# Reading a minibinder's interface with a Dokdonia DUF2383 protein

The binder covers a mostly helical surface of its target, a DUF2383 domain-containing protein from Dokdonia. Valine, proline and phenylalanine side chains lie there among charged and polar neighbours. The binder is a helical miniprotein of 63 residues.

Target sequence: MKHLDLSYEKLNDLLDECFWAERRYFNAAEDIQITEYKRFLSHESVNRNRFCHKIVERMSQEGIEPSRLDIVKGNSNRDWIEVKAALENSKPKYLIGECMVQDEIVLNLLKDIIDDGWLPVNILEVLVPMEFQMKQSHIDLLKLKKKMKKKKQKAKEKKLKNKKSGVIDFKRMNASK

Starting binder sequence: MSEEEDKRDAKGRKKFLKKFIDDFPNQFDSLAKFFQDKIDNTKGKLYLFFKKILKSLIYIASQ

Computed backbone of the complex, before any changes:
């Protein structure tokens, strides 16, 4: 098998993974109630959709038909059902972590395809910004998680302080009877 | 020898890099590191492509 043909097989696998990443981010955003996380996840879903369409466009310009055309055209309701079922088995509190783990798999595949060096520059012009964006997204997510952890700790400390104050008042009230 | 080919390649790289910078503003250090990592992991035409892009990025940052 020629190196270029193998690279196009990997590119089709990447396209499939990018579509599933779009759906993972979309479904996670629908399930999460925290606005900051919802906004991040929705933004990443849109980014994956844009990358999918750009990849298909560049493959067409190179004369290569994507083997997963049904998924890209949105005709793949069966595949969507399978993605939804897999996500429904994940507990909501682990959704962001699951997205991050799966995105790292996509990122490693993307890096491998680019660094192989067989793909035309026309296609690499989409894949290279995609790799950078995905790396920056991982950094941004880690920053967001740290920020939200600090907010949760401050709220827990405030709640404990209010509970101690309320317990003191309650005991004084009961003692007066 | 291939002055016209070099001019087209330079124009394409400039257009590509400008789009990159517009999409990721104020990220010059991260972009420089990213392209250096690409240079370290690629060979041949792709190595030269990334090397020329990093040179252009450093020039823009120096302005």
């Amino acid at each position: 098998m020629k190196h270029l043909d193998l690279s196009y097989e990997k590119l089709n696998d990447l396209l499939d993974e990018c579509f599933w990443a779009e759906r993972r981010y979309f479904n996670a955003a629908e399930d999460i109630q925290i606005t900051e996380y919802k906004r991040f996840l929705s933004h990443e879903s849109v980014n994956r959709n844009r990358f999918c369409h750009k990849i298909v466009e560049r493959m067409s310009q190179e004369g290569i038909e994507p083997s997963r055309l049904d998924i890209v055209k949105g005709n793949s309701n069966r595949d969507w059902i399978e993605v939804k079922a897999a996500l429904e088995n994940s507990k909501p509190k682990y959704l962001i972590g699951e997205c991050m783990v799966q995105d790292e798999i996509v990122l490693n595949l993307l890096k491998d395809i680019i660094d192989d060096g067989w793909l035309p520059v026309n296609i690499l012009e989409v894949l290279v910004p995609m790799e950078f964006q995905m790396k920056q997204s991982h950094i941004d997510l880690l920053k967001l998680k740290k920020k939200m952890k600090k907010k949760k700790q401050k709220a827990k400390e405030k709640k404990l302080k209010n509970k101690k104050s309320g317990v003191i008042d309650f005991k004084r009230m009961n003692a007066s009877k | 020898m291939s002055e016209e080919e070099d001019k087209r390649d330079a124009k394409g790289r400039k257009k590509f890099l400008k789009k990159f910078i517009d999409d990721f503003p104020n990220q010059f250090d991260s972009l420089a590191k990213f392209f250096q990592d690409k240079i370290d992991n690629t060979k041949g035409k792709l190595y030269l492509f990334f090397k020329k892009i990093l040179k252009s990025l450093i020039y823009i940052a120096s302005q």

Structures and binding outcomes alike are computational estimates, and none has been measured. Each variant makes one mutation in the running best, initially the starting binder, and is ranked against it. Mutated positions always belong to the binder.

## Variant 1: F to I at position 16

F16, in the binder's first helix, rests against target E125, V128 and P129. What would you expect isoleucine here to do to binding strength, if anything?

Prediction: Probably strengthen it greatly. I16 keeps E125 and V128 but gives up P129, while binder K15, K19 and F35 gain contacts with target E125, P129 and V128, respectively. A smaller hydrophobic side chain may let its neighbours settle closer. This variant becomes the running best.

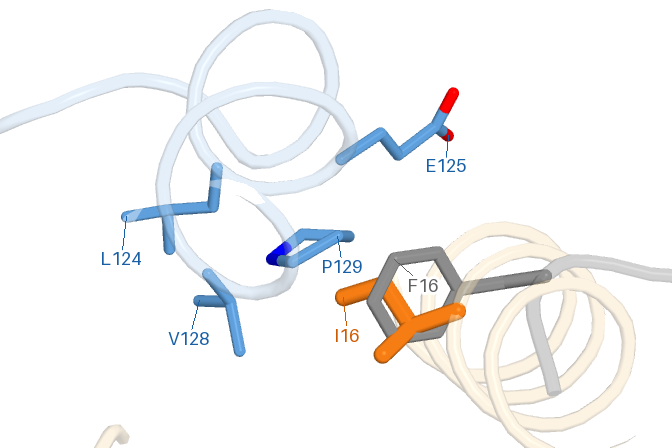
F to I at position 16, with the old side chain gray, the new one orange, and target L124, E125, V128 and P129 blue. In every panel, a dashed line is a polar contact in that particular model; the text follows the consensus of the predictions, so the two can differ.

## Variant 2: F to Y at position 34

F34, in the second helix, lies against target V128, E131, F132 and K135. Would tyrosine hurt how this binder sticks to the target?

Prediction: Yes, it is expected to hurt badly. The model finds no reliable bound arrangement. The added hydroxyl may lack room or a hydrogen-bonding partner, and F34 stays.

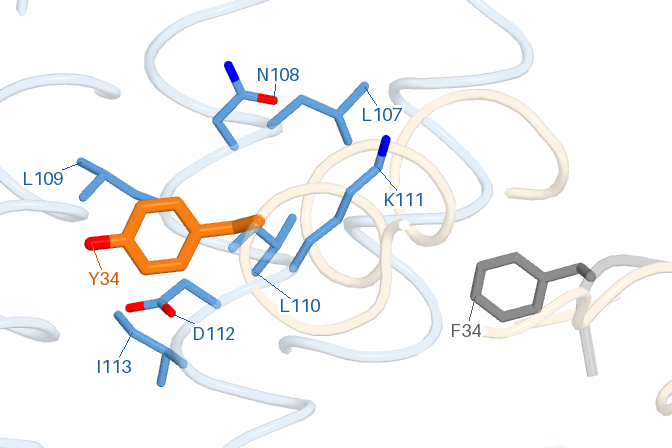
F to Y at position 34, overlaid on the earlier design's pose, with target L107 through I113.

## Variant 3: I to N at position 16

I16 touches target E125 and V128. Say we put asparagine there: gain, loss, or no real change in binding?

Prediction: A large loss, with no dependable placement on the target. Asparagine is close to isoleucine in size but polar, so it probably makes a poor partner for V128. I16 stays.

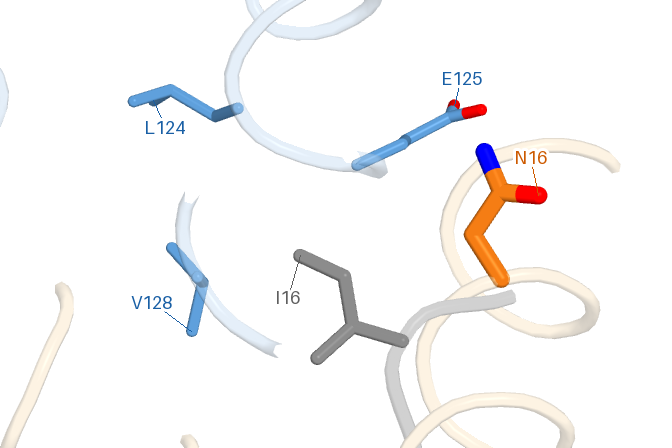
I to N at position 16, overlaid on the earlier pose, with target L124, E125 and V128.

## Variant 4: I to Y at position 16

Tyrosine now replaces the same isoleucine beside target E125 and V128. Does this variant lose affinity?

Prediction: Yes, modelled affinity falls sharply. Y16 touches E125 but not V128. Binder K15 and K19 lose their contacts, while binder Q27 meets target F132 and binder L46 meets target G117 and L124. The bulky ring seems to shift the binder, and I16 is retained.

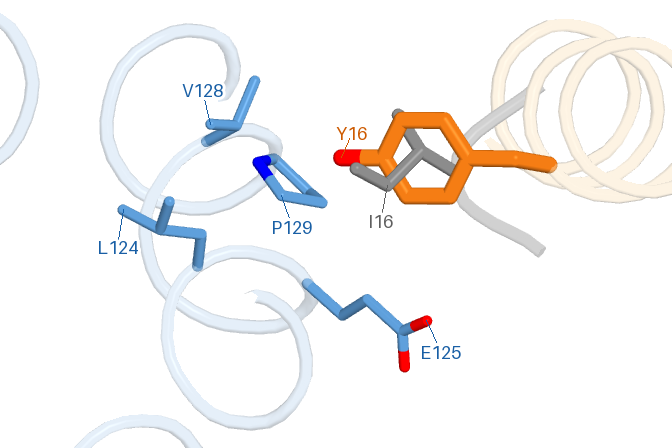
I to Y at position 16, with target L124, E125, V128 and P129.

## Variant 5: Y to R at position 47

Y47, in the third helix, has no consistent contact with the target. What, if anything, should arginine do to binding strength?

Prediction: Probably strengthen it. R47 makes no lasting contact either, although binder K38 now packs against its salt-bridge partner, target E131. The contacts do not clearly explain the gain. The running best now carries I16 and R47.

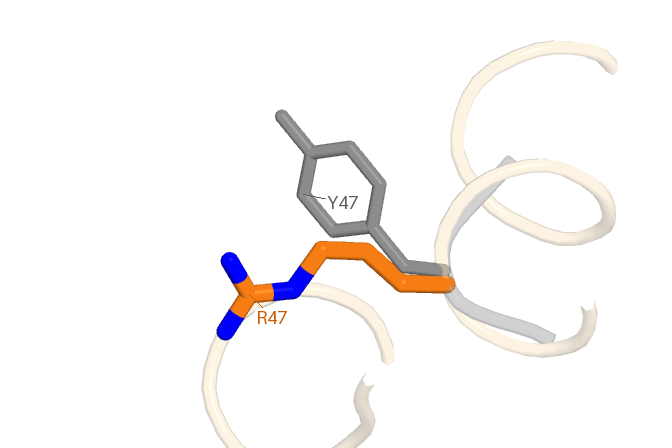
Y to R at position 47, with no target residue near enough to draw.

## Variant 6: F to I at position 34

The F34 ring spans target V128, E131, F132 and K135. Would isoleucine hurt the binder's hold?

Prediction: Yes, it is predicted to hurt severely. No trustworthy complex emerges. Since tyrosine also fares poorly, the site appears to need a flat, wholly nonpolar ring, and F34 remains.

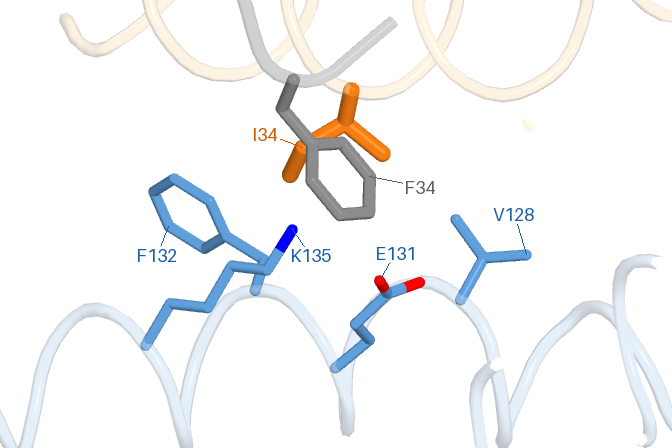
F to I at position 34, with target V128, E131, F132 and K135.

## Variant 7: F to Y at position 20

F20, in the first helix, nestles against target V128, P129 and F132. Suppose it becomes tyrosine: gain, loss, or no real change?

Prediction: A large loss. Y20 keeps P129 and F132 and hydrogen-bonds to the backbone of V128. Binder K38 stops packing on target E131 and nears the like-charged target K111. The new bond may not repay the cost of burying a hydroxyl, and F20 stays.

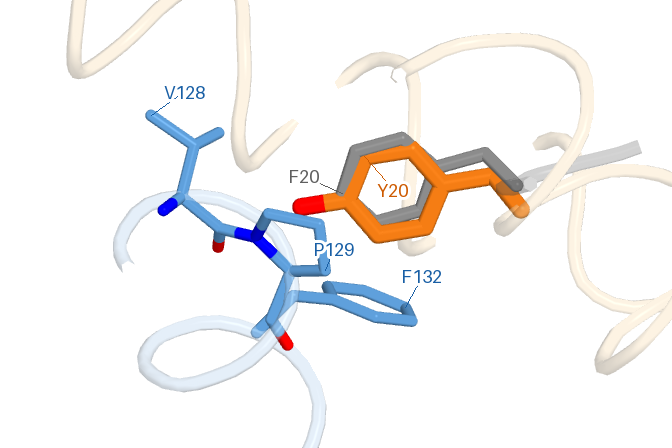
F to Y at position 20, with target V128, P129 and F132.

## Variant 8: F to P at position 24

F24, in the loop after the first helix, leans on target F132 and Q133. Does the proline variant lose affinity?

Prediction: Yes, computed affinity drops. P24 has no stable contact, and binder Q27 loses its hydrogen bond to target Q136. Binder F20 and K38 also stop packing on target V128 and E131, respectively. Removing the ring probably loosens this edge of the interface. F24 is kept.

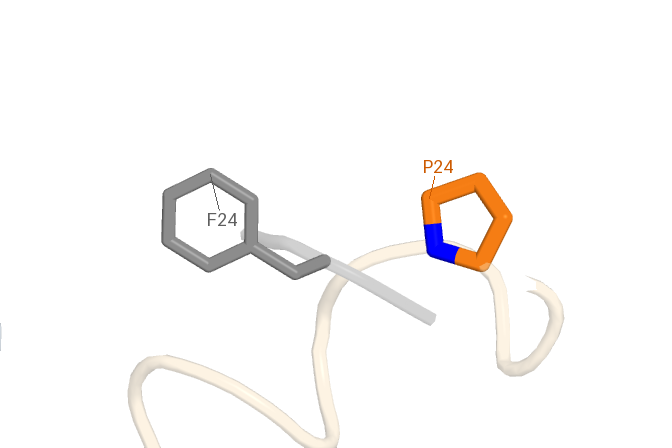
F to P at position 24, with the old binder overlaid on the new pose and no target residue near enough to draw.

## Variant 9: I to N at position 16, alongside R47

With R47 present, I16 still sits against target E125 and V128. What would you expect asparagine to do in this background?

Prediction: Probably weaken binding greatly. Again the binder cannot be placed with confidence, which suggests that R47 cannot make up for lost hydrophobic packing. I16 stays.

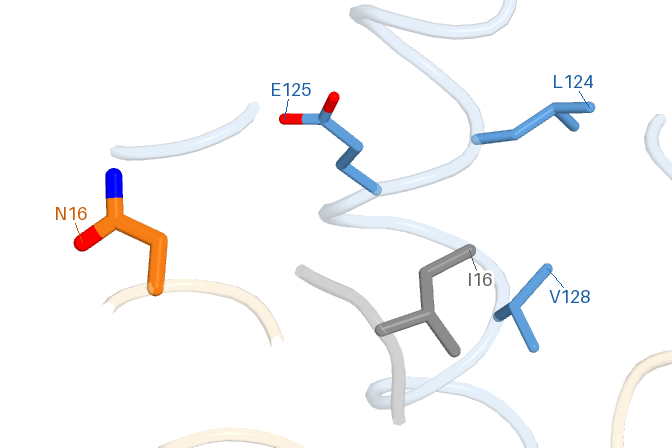
I to N at position 16, superimposed on the earlier pose, with target L124, E125 and V128.

## Variant 10: D to K at position 37

D37, in the second helix, only grazes target K135. Would reversing its charge hurt binding?

Prediction: No, likely no real effect. K37 finds no regular partner on the target, so the brush with K135 probably contributes little. The running best is unchanged.

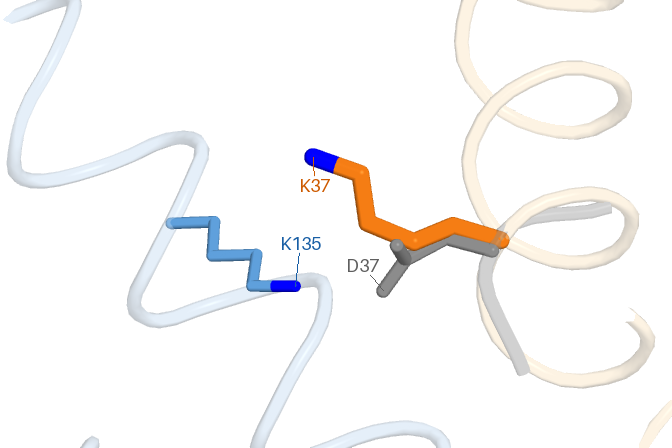
D to K at position 37, with target K135.

## Variant 11: S to N at position 30

S30, in the second helix, touches target F132. Say we introduce asparagine: gain, loss, or no real change?

Prediction: No real change. N30 touches F132 too, suggesting that either small polar residue serves beside this ring. The mutation is not carried forward.

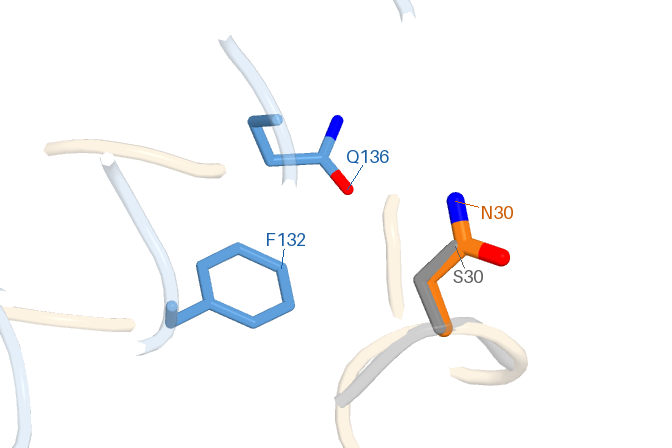
S to N at position 30, with target F132 and Q136.

## Variant 12: F to D at position 24

Aspartate replaces the loop phenylalanine that covers target F132 and Q133. Does this variant lose affinity?

Prediction: Yes, affinity is expected to fall. D24 makes no sustained contact. Binder Q27 trades its hydrogen bond with target Q136 for packing on F132, and binder F20 leaves target V128. The similar result with proline points to the missing ring as the cause. F24 stays.

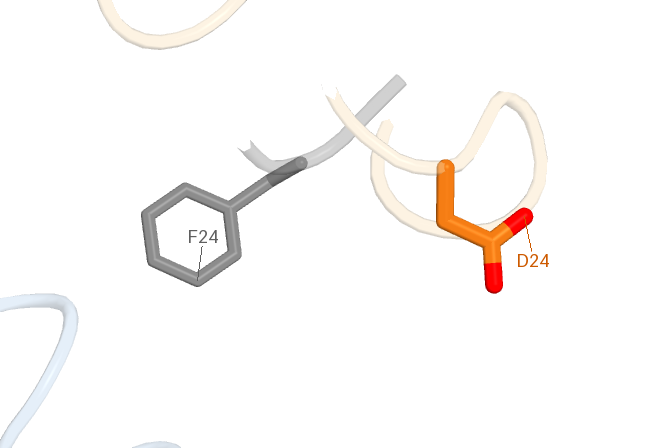
F to D at position 24, with the old binder overlaid on the new pose and no target residue within drawing range.

## Variant 13: L to H at position 46

L46, in the third helix, rests on target D115. How would you expect histidine to affect binding, if at all?

Prediction: Probably hardly at all. H46 meets target G117 and L124 and hydrogen-bonds to the backbone of target L119. Binder D37 gains a salt bridge with target K111, and binder K43 a backbone hydrogen bond with target D115. Binder K38, however, nears K111 and loses its packing on target E131. These changes may cancel, and L46 stays.

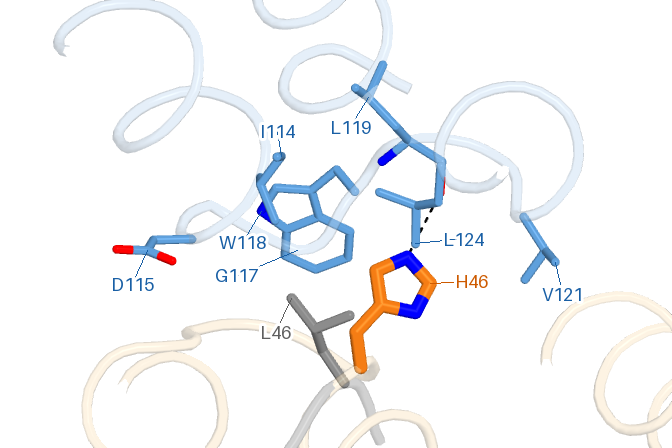
L to H at position 46, with target residues including D115, G117, L119 and L124.

## Variant 14: K to E at position 38

K38, in the second helix, forms salt bridges with target D115 and E131 and also packs against E131. Would glutamate hurt how the binder sticks?

Prediction: Yes, it should hurt greatly. No convincing bound structure remains. A negative charge between two acidic residues presumably turns attraction into repulsion. K38 is retained.

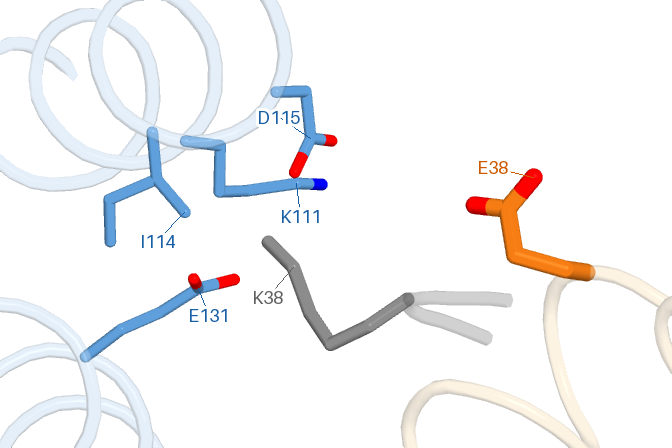
K to E at position 38, overlaid on the earlier pose, with target K111, I114, D115 and E131.

## Variant 15: K to L at position 19

K19, in the first helix, touches target P129 and lies near another positive charge, target K54. Suppose leucine takes its place: gain, loss, or no real change?

Prediction: No real change. L19 keeps P129 and removes the like-charge pairing. That repulsion may be mild, as it often is between flexible lysines in water. The running best keeps K19.

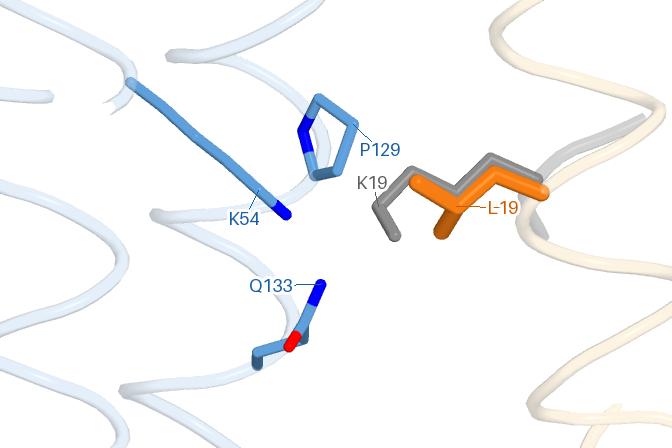
K to L at position 19, with target K54, P129 and Q133.

## Variant 16: G to S at position 12

G12, in the first helix, just brushes target V121 and E125. Does the serine variant lose affinity?

Prediction: No, modelled affinity is preserved. S12 packs against both residues and hydrogen-bonds to E125, while binder K38 loses packing on target E131 and approaches target K111. The new bond may do little more than replace one to water. G12 stays.

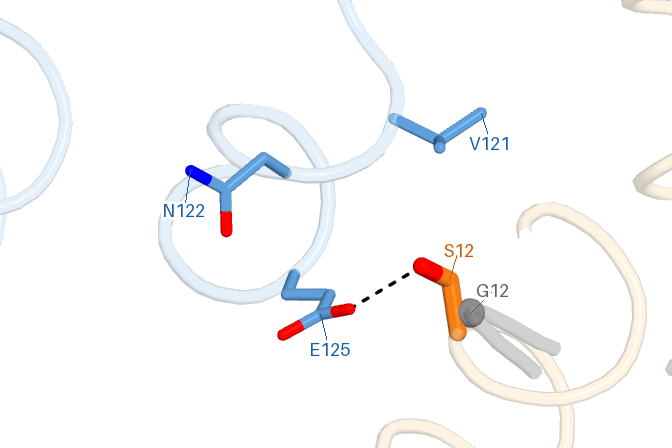
G to S at position 12, with target V121, N122 and E125.

## Variant 17: G to P at position 12

Proline replaces the same glycine, which scarcely reaches target V121 and E125. What should happen to binding strength, if anything?

Prediction: It probably weakens. P12 contacts both residues, but binder I16 loses target V128. Because serine is tolerated, the likely problem is proline's tendency to distort a helix. The mutation is set aside.

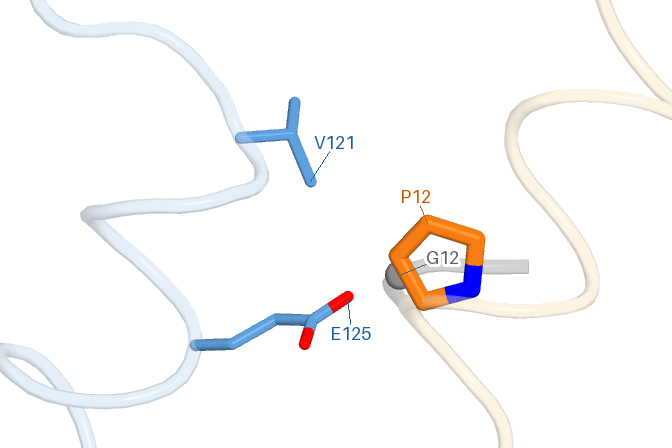
G to P at position 12, with target V121 and E125.

## Variant 18: D to E at position 9

D9, in the first helix, makes only glancing contact with target V121. Would glutamate hurt binding?

Prediction: No, likely no real effect. The longer E9 rests against V121, but a charged side chain probably gains little from a nonpolar partner. D9 remains.

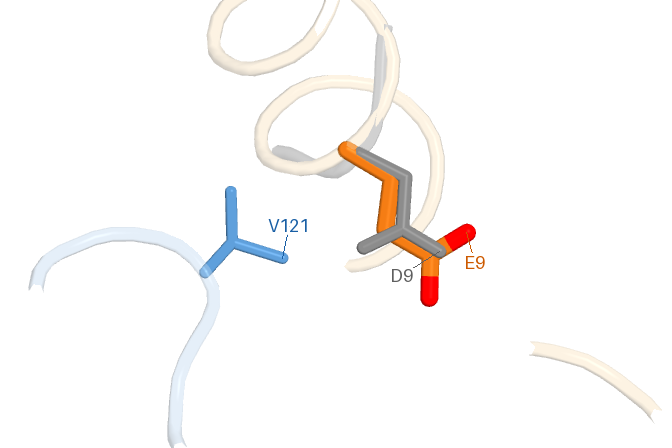
D to E at position 9, with target V121.

## Variant 19: F to L at position 35

F35, in the second helix, contacts target V128. Say we substitute leucine: gain, loss, or no real change?

Prediction: No real change. Binder L35 and F20 both lose target V128, while binder I16 gains target P129. Binder D37 forms a salt bridge with target K111, and binder K38 nears that lysine and stops packing on target E131. The interface seems able to rearrange around the smaller residue. F35 stays.

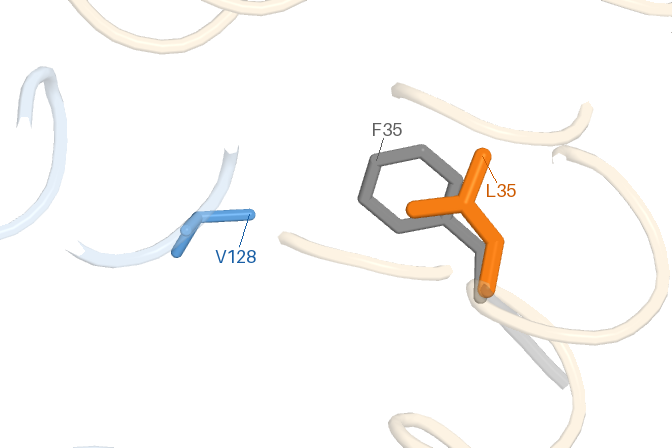
F to L at position 35, with target V128.

## The resulting design

The overall best is variant 5, which combines F to I at position 16 with Y to R at position 47. It ranks far above the starting binder, and its interface is predicted with confidence.

Final binder sequence: MSEEEDKRDAKGRKKILKKFIDDFPNQFDSLAKFFQDKIDNTKGKLRLFFKKILKSLIYIASQ

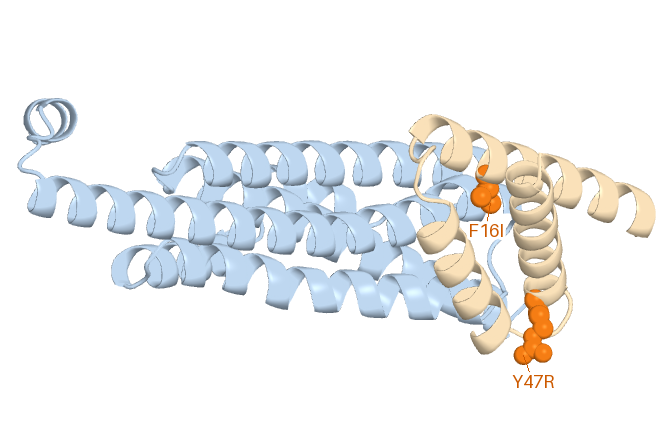
The whole final complex, with the target pale blue, the binder pale orange, and the changed side chains I16 and R47 as orange spheres.

## What this target wants from a binder

The predictions favor nonpolar side chains of the right shape over target V128, P129 and F132. Binder position 16 does best with compact, hydrophobic isoleucine, ahead of either aromatic ring or polar asparagine. Positions 20, 24 and 34 favor phenylalanine among the residues tried. Beside this patch, lysine at position 38 complements target D115 and E131. Arginine is preferred to tyrosine at position 47, for reasons the contacts leave open.

The predictions argue against adding a hydroxyl at position 20 or 34, removing the ring at 24 or 34, placing an acid at 38, or putting proline into the helix at 12. Serine at 12 and the mutations tried at 9, 19, 30, 35, 37 and 46 make little computed difference, even when they add contacts. The modelled interface depends most on a well-fitted hydrophobic centre with a matching charge beside it.